# Fitting a minibinder to a DeoR-type helix-turn-helix protein

A lone phenylalanine marks this site, sharing a helix with an aspartate, a lysine and a leucine, with polar loops nearby. The target is an HTH deoR-type domain-containing protein from the Patescibacteria group, and the binder is a 68-residue helical miniprotein. Every structure and binding outcome here is predicted by computation, and none is measured.

Target sequence: MLRVKKELEKETISPDTALQEHHQKIIDYIKEKGYITDKEYSKLTERAKPTRNLDFNKLIDFGIIEKIGKGKATYYKLKKST

Starting binder: DKEAVKFFKKFMDDFDNFMASLISSIKERLRGSSESIIRSVLNYFYNFHDYISNILEKILKILKKLAQ

Co-folded model of the target and the binder:
């Protein structure tokens, strides 16, 4: 229990939780502001737009955030666990 | 020099689009598999893209400085 929790925090063999610093920036921004857009994310990183899209898609694919809206109205929120 | 920067940016965009398409195809091929298997496979491809993309961005910064 304590050992398992410590292993998950230190070990890099947990691919389900292997998030990079820029993914954490997205999550932290949403926790503070309630949502994020690509425009706002572009201010937090030097990554190009196709790369930022993949950053969002990783978080979506892992069930951490959800994409709301279409086109220019697109924004992202934390996904409800329920 | 400036043409080299434009070409390299195009290459980076094409790589990202290719990776997005590849990941989408892998997700489709894994439909019906356990969530743990899907996440493990996708994590490897996303981490690979992150690693390569970070290197390419550093190269792009160097090319931009040389074009000045």

The binder's second helix initially lies against target Leu54, Lys58, Asp61 and Phe62, while its first helix reaches target Pro50, Thr51 and Asp61. All mutations are in the binder, and each candidate is made from, and compared with, the incumbent, the best design so far.

## Candidate 1

Together, p.Arg39Lys, p.Asn43Ala and p.Tyr44Lys in the second helix are predicted to boost binding greatly. Lys39 rests on target Phe62, as the arginine does. Ala43 gives up the asparagine's hydrogen bond to the backbone of target Pro15, keeps Phe62 and adds packing on target Asp16 and Thr17. Binder Asn47 gains hydrogen bonds to those two loop residues, while position 44 has no steady contact either way.

A smaller residue at 43 may let the loop settle closer, but credit cannot be assigned to one mutation. All three enter the new incumbent.

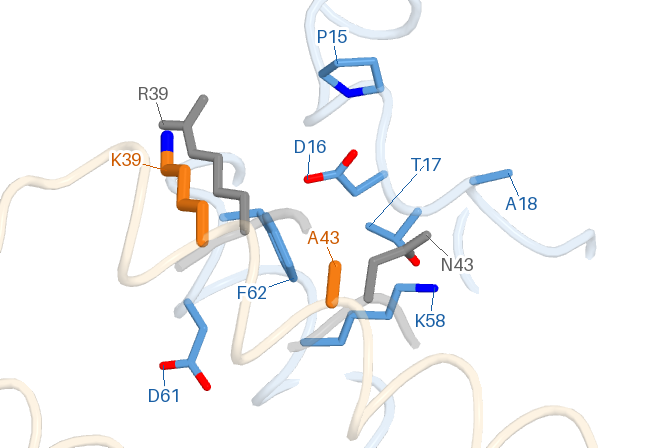
The p.Asn43Ala and p.Arg39Lys sites near target Asp16, Thr17 and Phe62, with old side chains gray, new ones orange and target residues blue. In every panel, a dashed line is a polar contact in that particular model; the discussion ignores those that don't recur across predictions.

## Candidate 2

With p.Tyr46Gln, predicted binding diminishes sharply. Tyr46, in the second helix, packs against target Lys58, Asp61 and Phe62, and hydrogen-bonds to Asp61 and the backbone of target Asn57. The mutant has no reliable docked model. Glutamine can form hydrogen bonds too, but probably cannot replace a broad, rigid ring that holds a hydroxyl in position. Tyrosine stays.

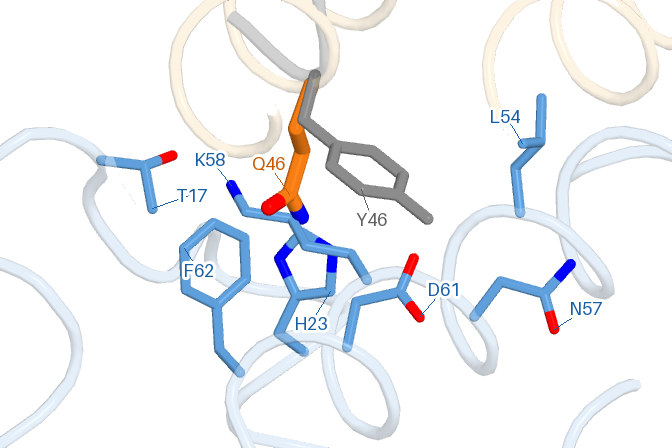
The p.Tyr46Gln variant laid onto the incumbent's pose, near target Asn57, Lys58, Asp61 and Phe62.

## Candidate 3

The combination of p.Asp16Arg, p.Ala43Ile and p.Asn54His is predicted to diminish binding severely. In the incumbent, first-helix Asp16 packs on target Pro50, Thr51 and Leu54 and hydrogen-bonds to Thr51. Binder Ala43 sits against the target's loop and Phe62, and binder Asn54 grazes target Gln20.

No dependable pose emerges. Replacing a short hydrogen-bond acceptor with a long cation at 16 is a plausible cause, though the added bulk at 43 and 54 could contribute. None is kept.

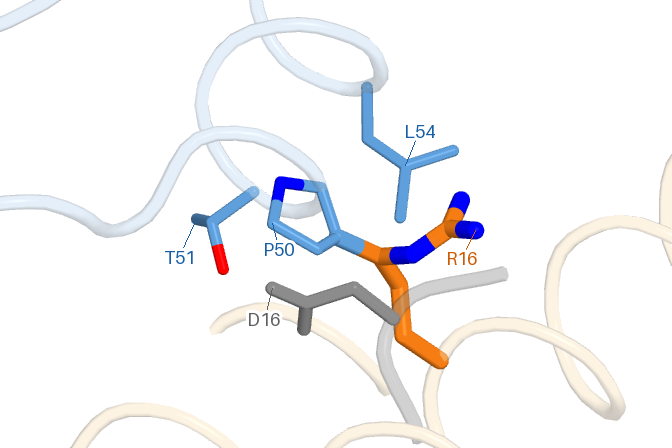
The p.Asp16Arg site beside target Pro50, Thr51 and Leu54.

## Candidate 4

On its own, p.Ser53Ile is predicted to boost binding. Ser53, in the second helix, only brushes target Arg47; isoleucine brushes both Arg47 and Thr51. A larger nonpolar group may cover this edge of the interface better, although such light contacts explain little. Ile53 joins the incumbent.

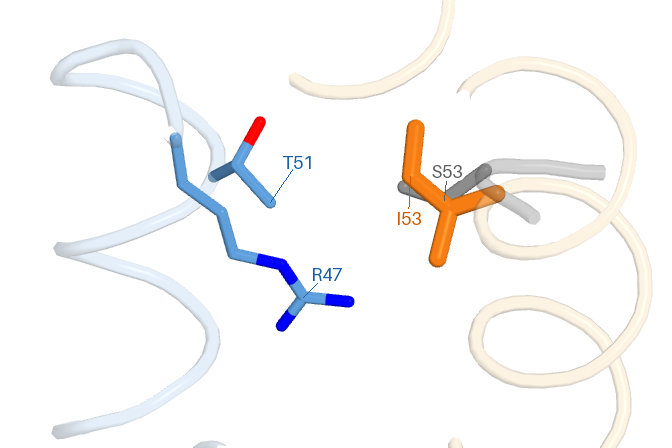
The p.Ser53Ile site with target Arg47 and Thr51.

## Candidate 5

Predicted binding diminishes when p.Ile23Phe, p.Lys39Arg and p.Asn47Phe come together. In the first helix, Phe23 packs on target Leu54, where isoleucine only skims Leu54 and Asp61, but binder Ala20 loses its own contact with that leucine. Arg39 keeps target Phe62. Asn47 lightly touches target Ala18 in this incumbent, whereas Phe47 finds no steady partner.

The ring at 23 may displace its neighbor, and the ring at 47 cannot hydrogen-bond to the loop, but neither is tested alone. The incumbent stands.

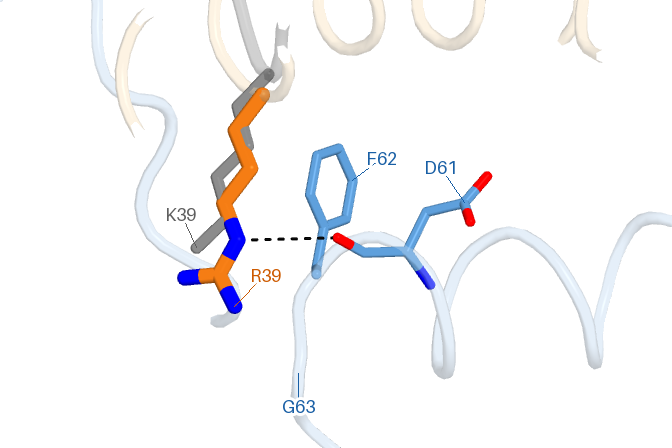
The p.Lys39Arg site near target Asp61, Phe62 and Gly63.

## Candidate 6

Pairing p.Leu42Arg with p.Ala43Tyr is predicted to diminish binding drastically. These second-helix neighbors lie against target Asp61 and Phe62, respectively, and the variant cannot be placed with confidence. Arginine might in principle pair with the aspartate, but two long side chains here probably hold the helices apart. Both mutations are dropped.

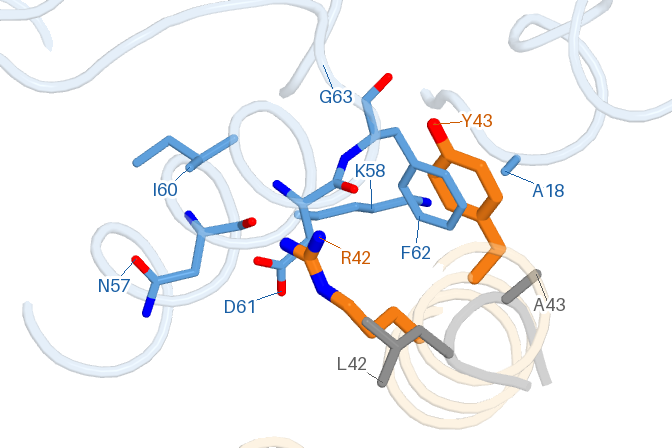
The p.Leu42Arg and p.Ala43Tyr variant laid onto the incumbent's pose, near target Ala18, Asp61 and Phe62.

## Candidate 7

The mutation p.Ile53Thr leaves predicted binding essentially unchanged. Threonine makes the same glancing contacts with target Arg47 and Thr51. Both side chains branch at the beta carbon and serine does not, so shape may matter more here than hydrophobicity. The incumbent keeps Ile53.

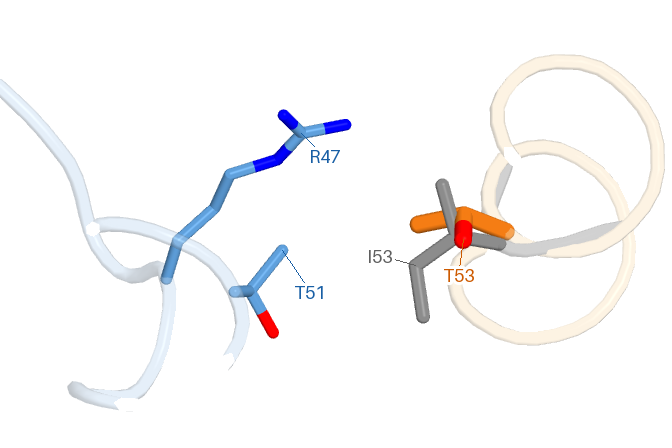
The p.Ile53Thr site with target Arg47 and Thr51.

## Candidate 8

A steep drop in predicted binding follows p.Lys39Trp with p.His49Leu. In the incumbent's second helix, Lys39 packs on target Phe62 and His49 on target Leu54. More hydrophobic partners sound reasonable for both, yet no convincing complex results. Tryptophan may be too bulky, or leucine a poor substitute for a flat, polar ring; the pair cannot tell us which. Neither is retained.

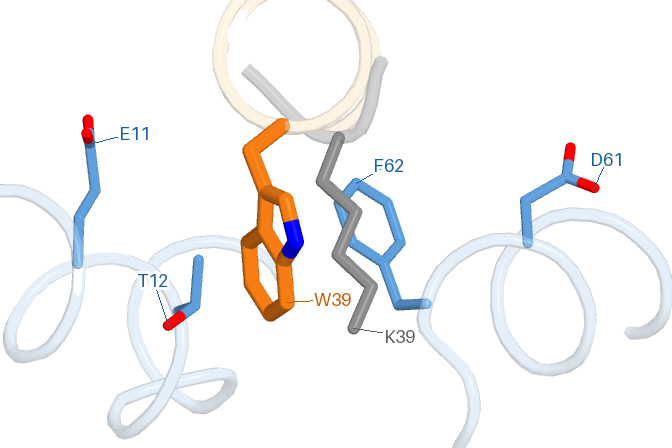
The p.Lys39Trp site, with the variant laid onto the incumbent's pose, near target Glu11, Thr12, Asp61 and Phe62.

## Candidate 9

By itself, p.Asn17Ser is predicted to diminish binding greatly. Binder Asn17, in the first helix, makes only a faint contact with target Pro50, and serine makes no steady one. That small loss does not account for so large an effect. Asparagine remains.

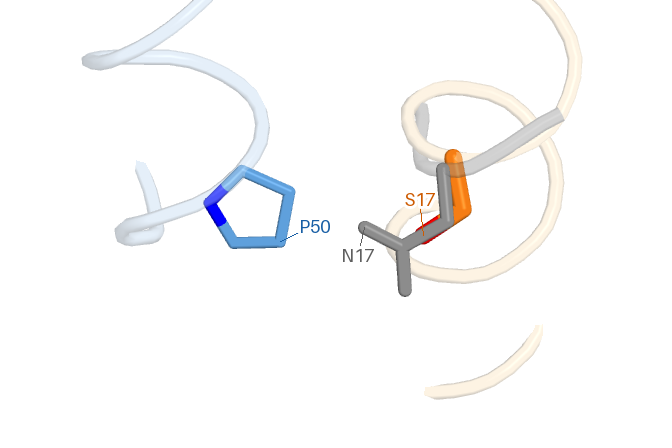
The p.Asn17Ser site beside target Pro50.

## Candidate 10

Combining p.Ala43Ile and p.Lys64Gln is predicted to diminish binding. Ile43 keeps alanine's contact with target Phe62 and adds target Ala18, while position 64 has no steady target contact before or after. The extra packing brings no net benefit, perhaps because a branched residue crowds this spot, although an indirect effect from 64 is possible. Both are discarded.

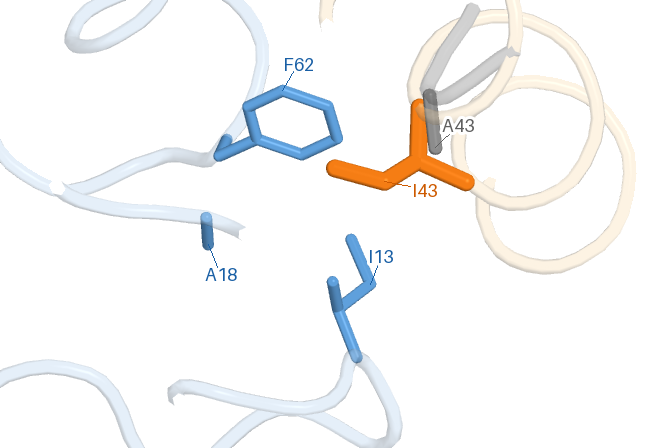
The p.Ala43Ile site among target Ile13, Ala18 and Phe62.

## Candidate 11

With p.Asp13Leu, p.Ile23Leu and p.Tyr46Ser, predicted binding falls a long way. In the incumbent, binder Asp13 packs on target Pro50, Ile23 grazes target Leu54 and Asp61, and Tyr46 spans the target helix from Asn57 to Phe62. The variant has no trustworthy pose. Serine retains a hydroxyl but lacks the ring and its reach, and given candidate 2, losing tyrosine is probably enough to explain the result. The incumbent is unchanged.

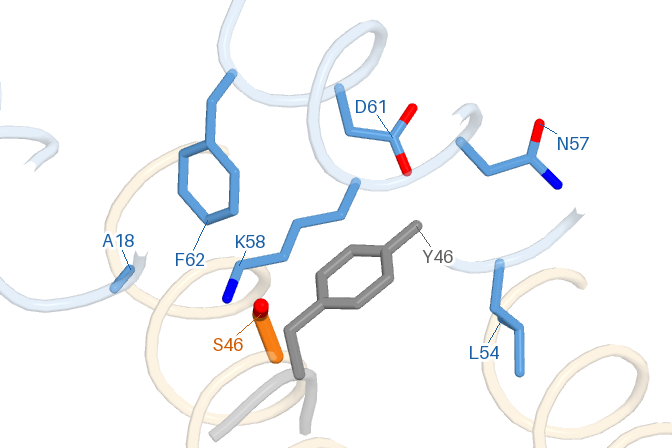
The p.Tyr46Ser site, with the variant laid onto the incumbent's pose, near target Asn57, Lys58, Asp61 and Phe62.

## Candidate 12

The pair p.Asp1Ser and p.Ile26Ala is predicted to boost binding. Neither position, one at the N-terminus and one in the first helix, steadily touches the target before or after. Elsewhere, binder Tyr46 gains packing on target Asn57, and binder Ala20 loses target Leu54. A subtle shift in how the helices sit is conceivable, but the contacts give no clear reason. Both mutations pass into the new incumbent.

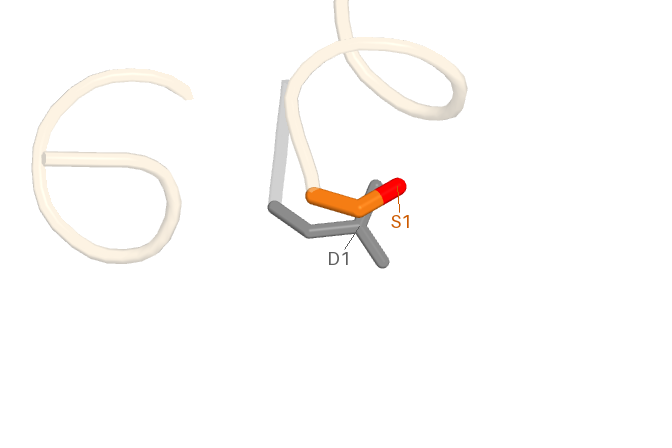
The p.Asp1Ser site, with no target residue close enough to be drawn.

## Candidate 13

Introducing p.Lys39Asn with p.Glu57Arg is predicted to diminish binding. Asn39 still packs on target Phe62. Farther along the second helix, Glu57 packs on target Arg47 and forms a salt bridge with it, whereas Arg57 puts like charges side by side. Binder Asn54 also loses its hydrogen bond to Arg47. Repulsion is the likeliest explanation, though the change at 39 may share responsibility. Neither is carried forward.

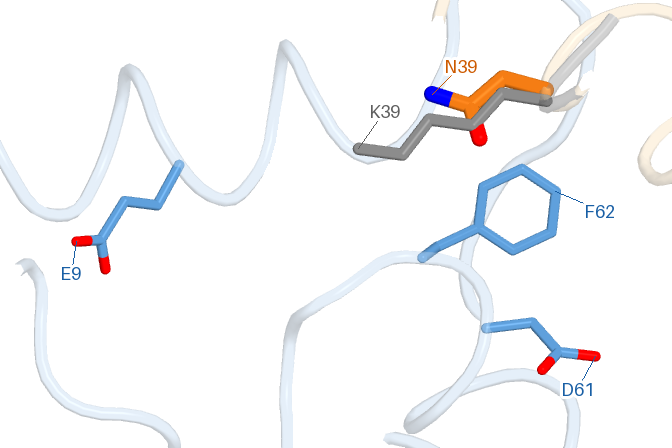
The p.Lys39Asn site near target Glu9, Asp61 and Phe62.

## Candidate 14

The single mutation p.Leu42His diminishes predicted binding substantially. Histidine keeps leucine's contact with target Asp61 and adds Phe62. However, binder Lys39 and Ala43 both lose Phe62, and binder Asn47 loses its hydrogen bond to target Thr17. The rigid ring seems to gain its contact by dislodging its neighbors. Leu42 stays.

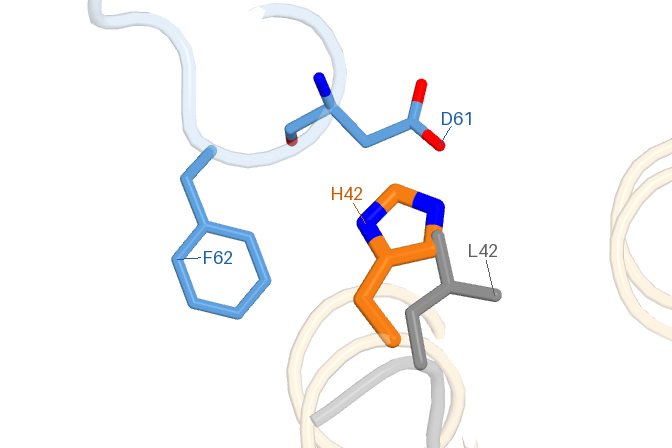
The p.Leu42His site against target Asp61 and Phe62.

## Candidate 15

For p.Ile23Lys, the prediction is greatly diminished binding. Lysine still skims target Leu54, but loses isoleucine's light contact with target Asp61 and forms no salt bridge there. Binder Asp16 loses its packing and both hydrogen bonds to target Thr51.

New contacts appear, from binder Tyr46, Ile53 and Glu57 to target Leu54, Thr51 and the Ala48 backbone, respectively. They apparently cannot make up for a first helix that has shifted off Thr51. Isoleucine is retained.

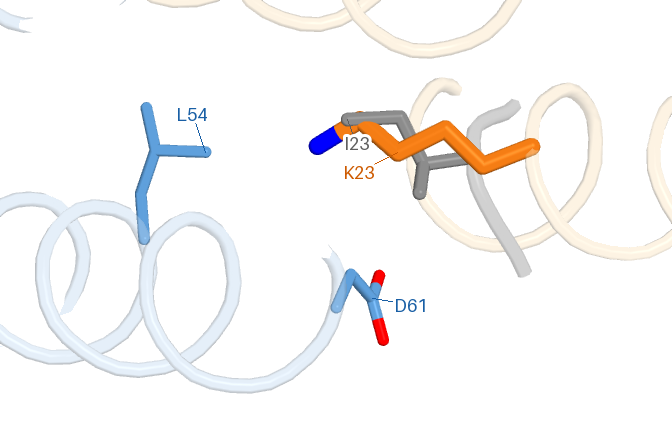
The p.Ile23Lys site near target Leu54 and Asp61.

## Candidate 16

Taken together, p.Met19Gly, p.Lys39His and p.Glu57Gln are predicted to diminish binding heavily. In the incumbent, Met19 grazes target Leu54, Lys39 lies on target Phe62, and Glu57 pairs with target Arg47. The variant yields no credible docking. Glycine may destabilize the first helix, glutamine cannot form the salt bridge, and histidine may fit poorly at 39, so the cause is unresolved. None is adopted.

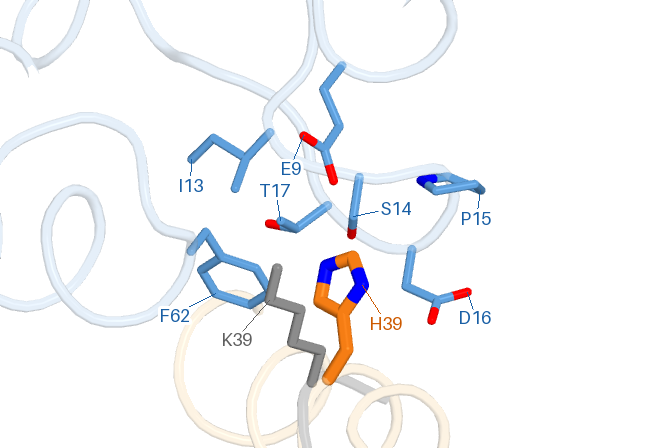
The p.Lys39His site, with the variant laid onto the incumbent's pose, near target Pro15, Asp16, Thr17 and Phe62.

## What the target wants

The best design is candidate 12, carrying p.Asp1Ser, p.Ile26Ala, p.Arg39Lys, p.Asn43Ala, p.Tyr44Lys and p.Ser53Ile. Its interface is modelled with confidence, and it is predicted to bind far better than the starting design.

Final binder: SKEAVKFFKKFMDDFDNFMASLISSAKERLRGSSESIIKSVLAKFYNFHDYIINILEKILKILKKLAQ

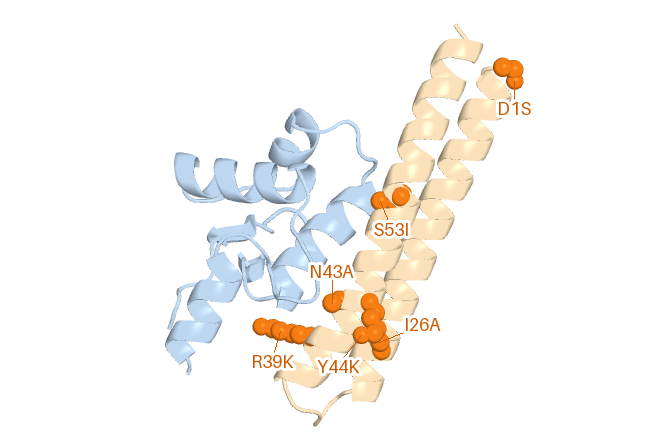
The whole final complex, with the target pale blue, the binder pale orange and side chains that differ from the start as orange spheres.

The predictions favor tyrosine at binder position 46, packing along the target helix and hydrogen-bonding to Asn57 and Asp61. Around target Asp61 and Phe62, they favor leucine at 42 and, on evidence from combined mutations, lysine at 39 and a small residue at 43. Binder Asn47 supplies hydrogen bonds to the target's Asp16 and Thr17 loop.

The favored design also complements the target's charges: binder Lys27 pairs with target Asp61, Asp50 with Lys58, and Glu57 with Arg47. At target Pro50, Thr51 and Leu54, it keeps binder Asp13, His49 and the hydrogen-bonding Asp16, with Asn17, Ile23 and a beta-branched residue at 53 nearby.

The predictions argue against replacing Tyr46, placing bulky residues at 42 or 43, putting lysine at 23, shortening Asn17, or facing target Arg47 with a positive charge. They favor preserving the fit of both helices over adding a contact that displaces its neighbors.